Student: The target is a four helix bundle protein: MIRHSRAYAIAKAEVTYLTEFRKSKKAILFASAIGNTVADKENYAYGHPEYVKLLKDLEKAVVEAERLKWMLTAAQARIDIYRTQEASNRALDRNTQ

The starting nanobody is: QVQLVESGGGLVQAGDSLRLSCAASGRTSGLLSMGWFRQAPGKERERVASILVIDDGTDYADSVKGRFTISRDNAKRTLYLQMNTLKPEDTAVYYCAAADPNGNDYWGQGTQVTVSS

Computed backbone of the complex, before any changes:
């Protein structure tokens, strides 16, 4: 549990980092564009291989963070079931004694 | 200011290769990017290839991917375009261009490339 919680925090931080870095990368690419119109510069920036790679990296980071989130959710649900069963077993034992 | 001078154009046959050079002079230390553009008669000028100064990240038009390679030599302040497997549709005036952080674009005079069938 603790190792997965720390791993989830790291994965979530990576998603946050890549999301902000993507905005910065787009701005740098836009400033680097050679062209007369805003549309030409945006097409250059959004179509640039470095921008596309960053989108793919962000997708991977999101998938990993979601995987860890669901693993933690499932683990908590198992703990909750166990605690409910133990409370019921203790109550039943007291009543039969 | 930045001055750009192209060279290496000429008349070649389909399938041949050419290497274009662009000599950059003036205040070149602040440039963000450089690139090659081309304009065929009756057509709009189009981006062929570009390179980022900070990391040499490249971008190519789909029509030239796998055939053209952009590169630069910082020590010589020179931009190159290696054009392989040339086709008649590559016939155009080729321009060297650069962008600075202030939004200024710099252009060379152009060099003619003609590819005969």
């Amino acid at each position: 549990m603790i190792r997965h919680s720390r791993a989830y925090a790291i994965a979530k931080a990576e998603v946050t980092y890549l999301t902000e870095f993507r905005k910065s990368k787009k701005a740098i690419l836009f400033a680097s564009a050679i062209g007369n119109t805003v549309a030409d510069k945006e097409n250059y920036a959004y179509g640039h291989p470095e921008y596309v790679k960053l989108l793919k990296d962000l997708e991977k980071a999101v998938v990993e963070a979601e995987r860890l989130k669901w693993m933690l959710t499932a683990a908590q649900a198992r703990i909750d079931i166990y605690r409910t069963q133990e409370a019921s077993n203790r109550a039943l034992d007291r009543n039969t004694q | 200011q930045v001055q750009l001078v192209e060279s290496g154009g000429g008349l070649v046959q389909a399938g041949d290769s050419l290497r274009l050079s662009c000599a950059a002079s003036g205040r070149t230390s602040g440039l963000l990017s450089m690139g090659w553009f081309r304009q065929a008669p009756g057509k709009e000028r189009e981006r062929v290839a570009s390179i980022l100064v900070i990391d040499d990240g490249t971008d190519y038009a789909d029509s030239v991917k796998g055939r053209f390679t952009i590169s630069r030599d910082n020590a010589k302040r020179t931009l190159y375009l290696q054009m392989n497997t040339l086709k008649p549709e590559d016939t155009a005036v080729y321009y060297c261009a650069a962008a600075d952080p202030n939004g200024n674009d710099y252009w060379g005079q152009g060099t003619q490339v003609t590819v005969s069938s």

All structures and binding effects here are computed predictions, not measurements.

Does L52Y, numbered sequentially along the nanobody, hurt or help binding?

Tutor: It is predicted to hurt badly. The binder's Leu52, in CDR2, rests against target Leu29, and with tyrosine no reliable binding pose emerges. The ring may be too large for that space.

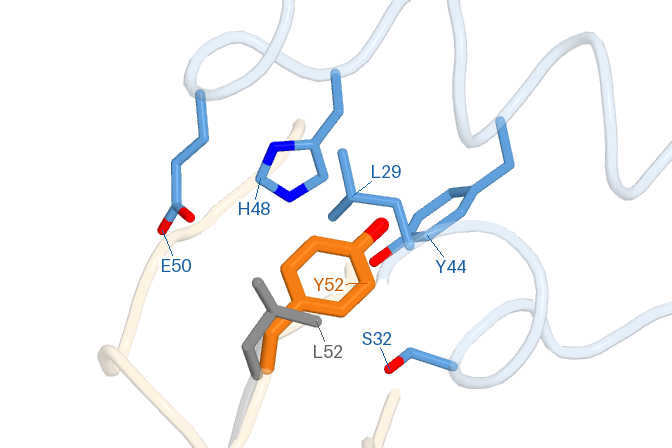
L52Y overlaid on the earlier pose, with the old side chain gray, the new one orange, and target residues, including Leu29 and Tyr44, blue. Here and below, any dashes link polar atoms that lie close in one sampled model; the text goes by what most predictions agree on, which may be fewer bonds.

Student: I need a binder at least as good as the start. Does L52T clear that bar?

Tutor: No, it is predicted to fall far short, again without a settled pose. Threonine is smaller and more polar than leucine, so reaching target Leu29 with a nonpolar surface may matter as well as avoiding bulk.

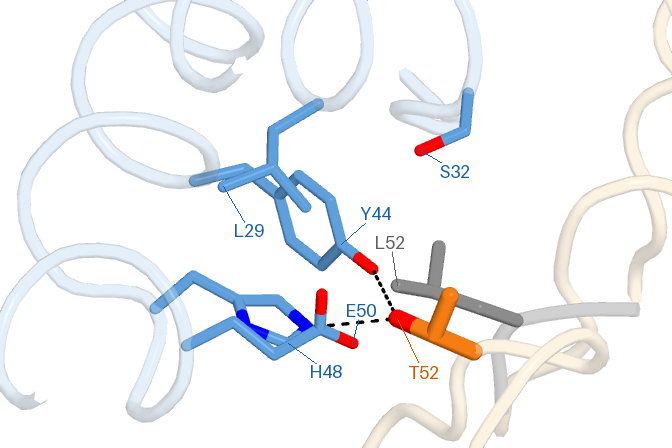
L52T near target Leu29, Tyr44 and His48.

Student: Is D55N/A99K a gain or a loss?

Tutor: A predicted gain, and it becomes the current lead. In CDR2, Asp55 sits near the similarly negative target Glu50, whereas neutral Asn55 hydrogen-bonds to it. In CDR3, Ala99 only grazes the target, but the longer Lys99 lies against target Ser32 and Ile34 and hydrogen-bonds to the Ala33 backbone, despite the positive target Lys41 nearby. Either substitution or both could be responsible.

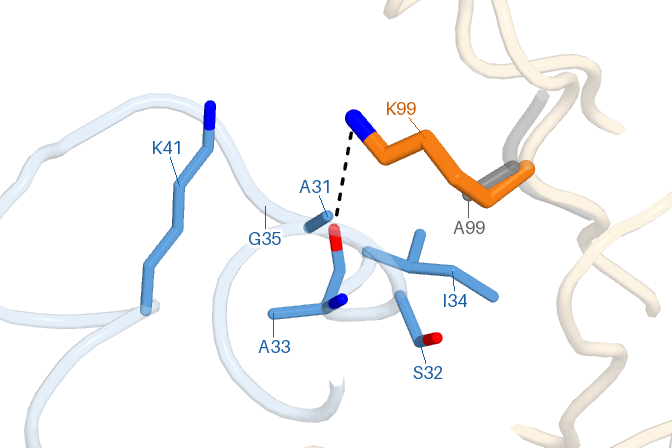
A99K beside target Ser32, Ala33, Ile34 and Lys41.

Student: Is M34I/L52W a gain-of-affinity pair?

Tutor: No, predicted affinity drops sharply, and no dependable complex emerges. The binder's Met34, in CDR1, hardly contacts target Ile34. Tryptophan at 52 may crowd target Leu29, though the CDR1 substitution could also disturb the nanobody's own packing.

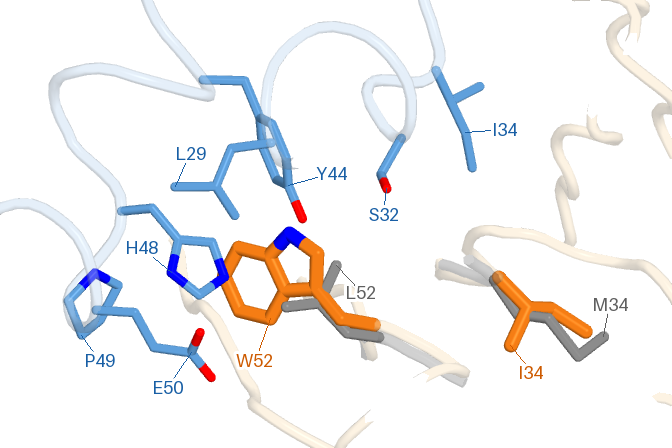
M34I/L52W overlaid on the earlier pose, with target Leu29, Ile34 and Tyr44.

Student: Does S33D/P101L help or hurt?

Tutor: It hurts greatly in the prediction, leaving the pose unresolved. The binder's Ser33, in CDR1, hydrogen-bonds to the backbone of target Ser32, while Pro101 in CDR3 has no consistent contact. Aspartate cannot donate a hydrogen bond as serine can, but losing proline might also loosen CDR3.

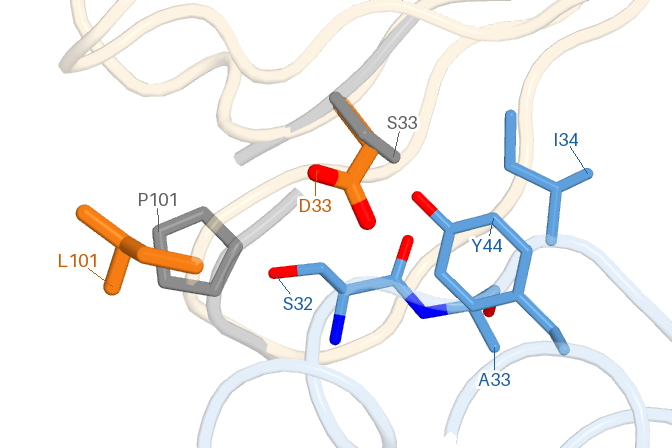
S33D/P101L overlaid on the earlier pose, with target Ser32, Ala33 and Ile34.

Student: Does I54Q/G57S at least match the current lead?

Tutor: Yes, it is predicted to surpass it, and both CDR2 substitutions are kept. Gly57 only brushes target His48 and Glu50, whereas Ser57 sits against Glu50 and gives it another hydrogen bond. Position 54 has no stable contact before or after, so serine offers the visible explanation, although it is not tested alone.

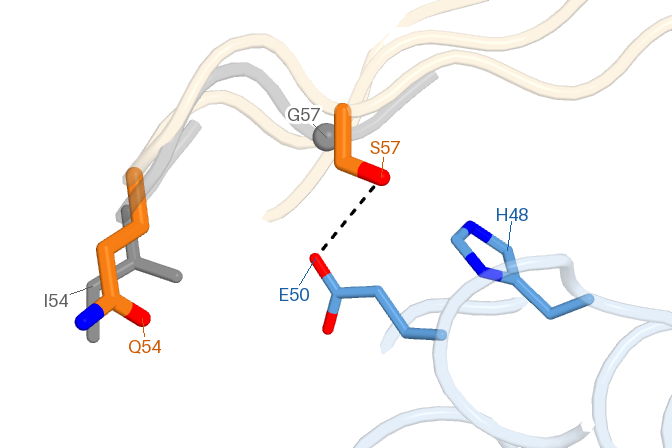
I54Q/G57S with target His48 and Glu50.

Student: Would you call A97E/K99Y a gain or a loss?

Tutor: A large predicted loss, with no trustworthy pose. Ala97, in CDR3, touches target Ile34, and glutamate would bring a charge against that hydrophobic side chain. Tyrosine at 99 may also be unable to reproduce lysine's bond to the target backbone.

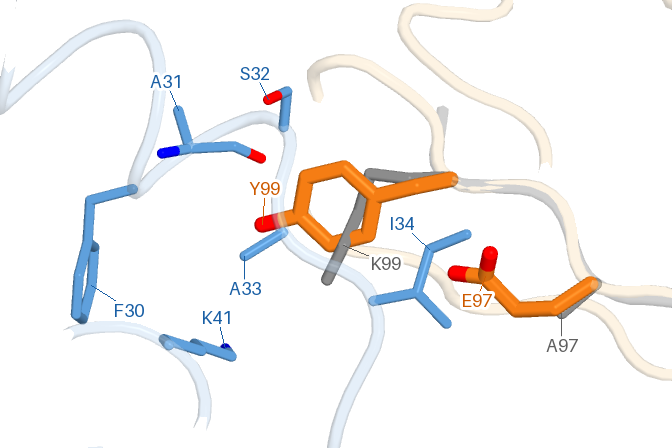
A97E/K99Y overlaid on the earlier pose, with target Ala33, Ile34 and Lys41.

Student: Does K99S/D105E raise affinity?

Tutor: No, computed affinity falls steeply and the binder's placement becomes uncertain. Asp105, in CDR3, leans on target Ile34 and hydrogen-bonds to the Gly35 backbone. Glutamate keeps the charge but may overshoot, while serine probably lacks the reach of Lys99 toward the same loop.

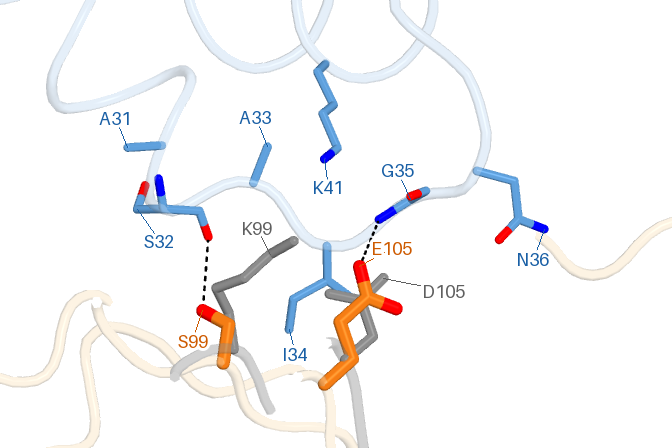
K99S/D105E along target Ala33, Ile34 and Gly35.

Student: Does S33L/L52S hurt or help?

Tutor: It is predicted to hurt severely, and the binder takes a different pose. Ser33's bond to target Ser32 disappears, as does Leu52's packing, which in the current lead is against target His48. Leu33 instead meets target Trp70, Thr73 and Ala74, while Ser52 skims Ala77. These new contacts apparently do not compensate for the original site.

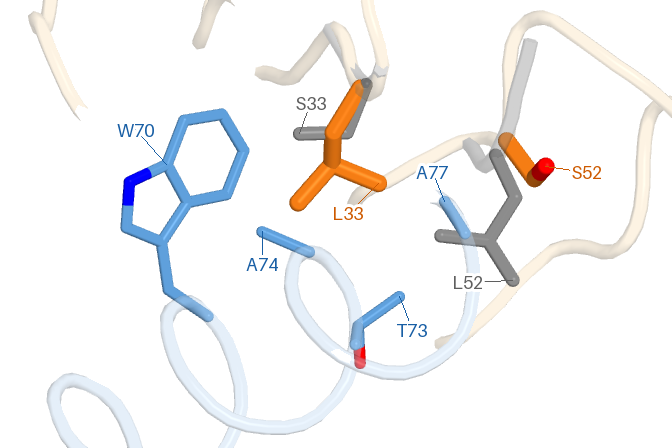
S33L/L52S with the old binder overlaid on the new pose, beside target Trp70, Thr73, Ala74 and Ala77.

Student: Is the D59Y candidate at least as good as the current lead?

Tutor: Yes, it is predicted to be better and takes over as the current lead. Asp59, in CDR2, contacts target Pro49, while Tyr59 lies against target Tyr44 and His48. A broad aromatic side chain plausibly suits those two rings better than a small charged one. As a lone substitution, it earns the credit.

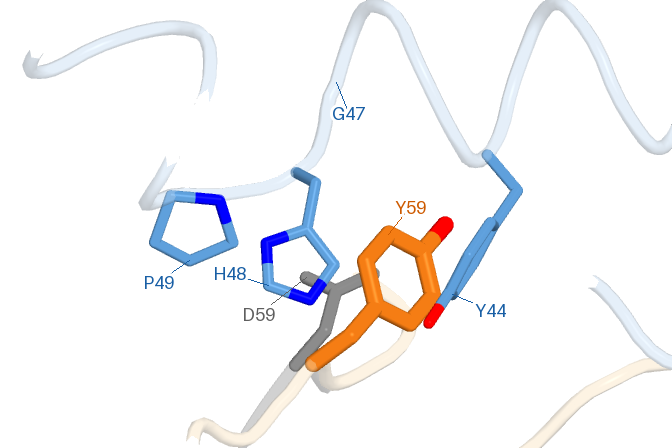
D59Y beside target Tyr44, His48 and Pro49.

Student: Is Y59S/K99M a gain or a loss, in your view?

Tutor: A heavy loss in the prediction, with no convincing pose. Serine removes the ring that meets target Tyr44 and His48. Methionine keeps much of lysine's length but lacks the amine to bond with the target backbone. Both may contribute.

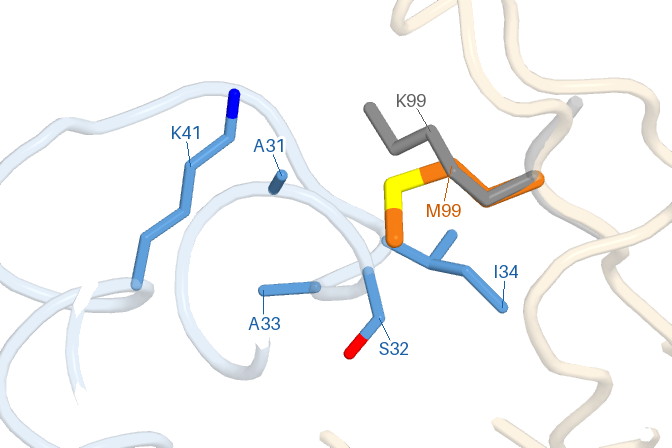
K99M overlaid on the earlier pose, with target Ser32, Ala33 and Ile34.

Student: Does N55L/Y59S improve affinity?

Tutor: No, modelled affinity is much lower. Leu55 loses the hydrogen bond to target Glu50, and Ser59 scarcely reaches target Tyr44 and His48. The binder's Leu52 gains packing against His48, but its framework Arg47 loses a bond to the target Ile34 backbone, so the effects seem to spread beyond CDR2.

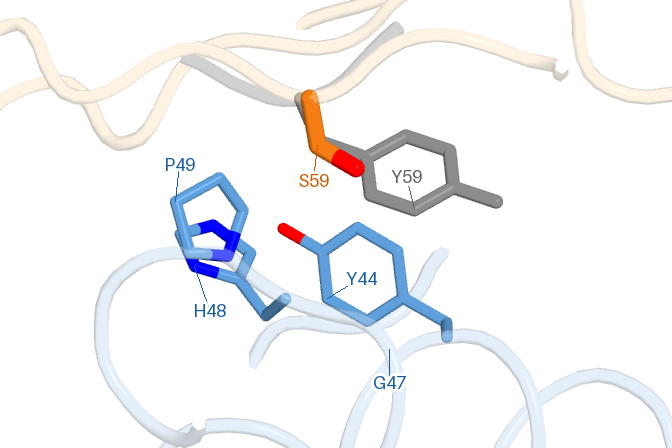
Y59S beside target Tyr44, His48 and Pro49.

Student: Does L52Y/D105Y help or hurt?

Tutor: It is expected to hurt greatly, and no clear pose emerges. Leu52 makes only light contacts in the current lead, yet tyrosine there already fares poorly alone in the starting design. Replacing Asp105 also risks its bond to target Gly35.

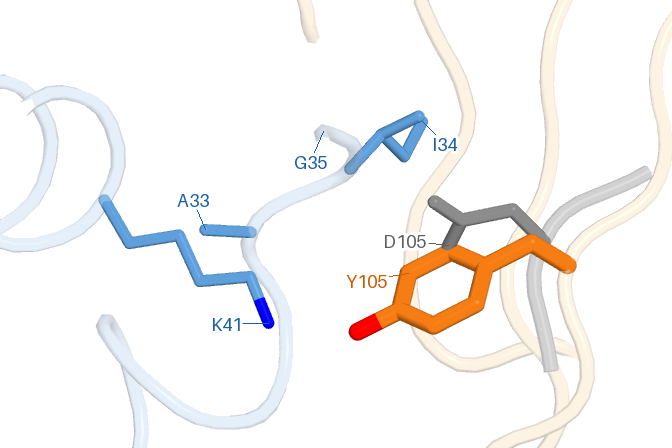
D105Y overlaid on the earlier pose, with target Ile34, Gly35 and Lys41.

Student: Does S33G/Y59D clear the bar set by the current lead?

Tutor: No, it is predicted to fall well short. Gly33 loses the bond to target Ser32, Asp59 contacts target His48 and Pro49 but gives up Tyr44, and binder Arg47 again loses its backbone bond. The binder's Leu32, Ser50 and Leu52 gain packing against target Ala31, Tyr44 and Leu29 respectively, apparently too little to compensate.

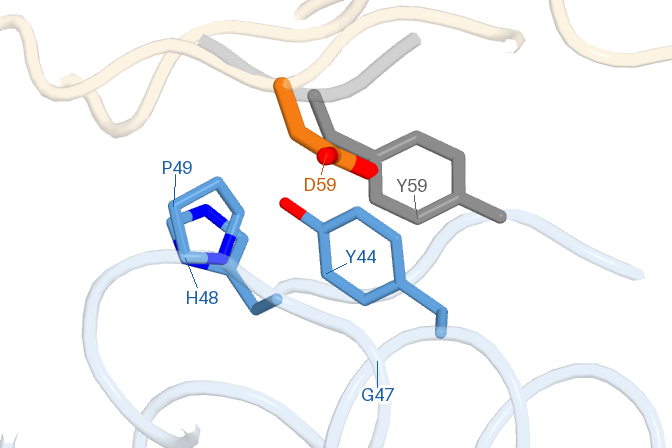
Y59D beside target Tyr44, His48 and Pro49.

Student: Is T58L/A97M a gain or a loss?

Tutor: A large predicted loss, without a reliable pose. Methionine is hydrophobic but may be too long where Ala97 meets target Ile34. Thr58, in CDR2, only skirts target His48 and Pro49, so the contacts say little about its share.

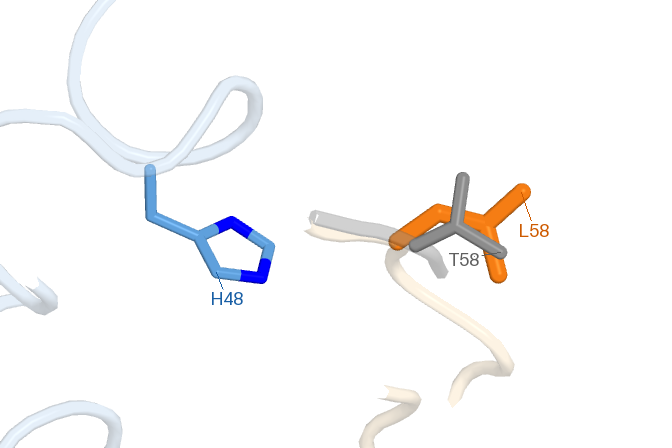
T58L overlaid on the earlier pose, with target His48.

Student: Is Q54I/K99S a gain-of-affinity pair?

Tutor: No, it reduces predicted affinity, though less drastically than the other losses. Position 54 still makes no lasting contact. Ser99 only grazes target Ala31 through Ile34, giving up lysine's packing and backbone bond, which is the likelier cause.

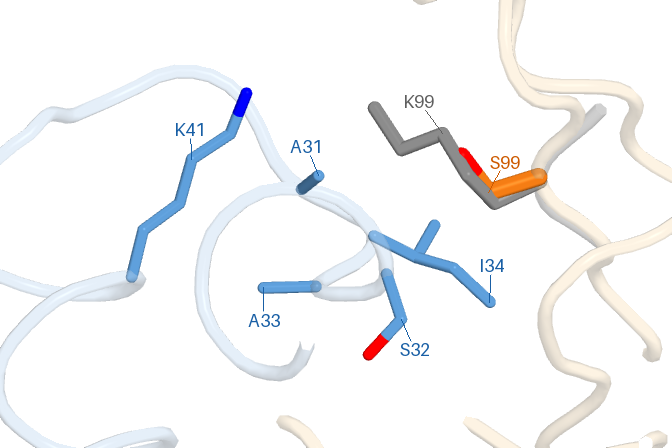
K99S beside target Ser32, Ala33, Ile34 and Lys41.

Student: Which candidate is best overall?

Tutor: The one carrying I54Q/D55N/G57S/D59Y/A99K. It is predicted to bind far better than the start, with moderate confidence in its interface. Its sequence is: QVQLVESGGGLVQAGDSLRLSCAASGRTSGLLSMGWFRQAPGKERERVASILVQNDSTYYADSVKGRFTISRDNAKRTLYLQMNTLKPEDTAVYYCAAKDPNGNDYWGQGTQVTVSS

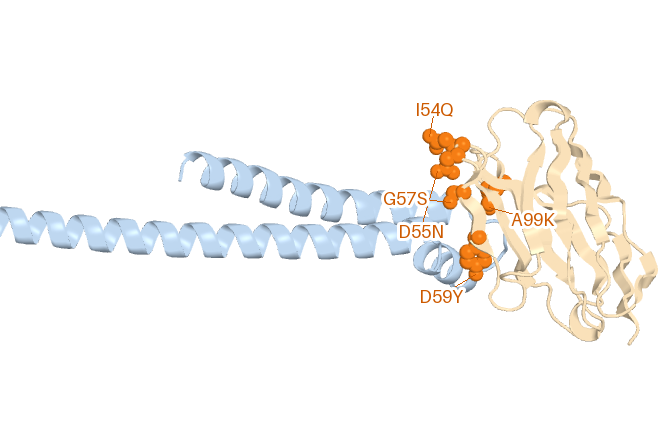
The whole final complex, with the target pale blue, the binder pale orange and the side chains that differ from the start as orange spheres.

Student: What does this target want from a binder?

Tutor: The predictions favor surrounding target Ile34 with the binder's Phe37, Ala97, Lys99, Asp105 and Trp107, while binder Ser33, Arg47, Lys99 and Asp105 hydrogen-bond to the backbone from target Ser32 to Gly35. That suggests a small hydroxyl at 33, a small nonpolar residue at 97, a long donor at 99 and a short acceptor at 105.

They also favor an aromatic ring at 59 against target Tyr44 and His48, and neutral donors at 55 and 57 facing target Glu50. The binder's Ser50 adds a hydrogen bond to Tyr44.

Leucine is best kept at 52, since every candidate replacing it is predicted to be far worse, although its light final contacts do not fully explain why. The predictions also argue against negative charge near target Glu50, bulk or charge at 97, and short side chains at 59 or 99, with the caution that most of this evidence comes from paired substitutions.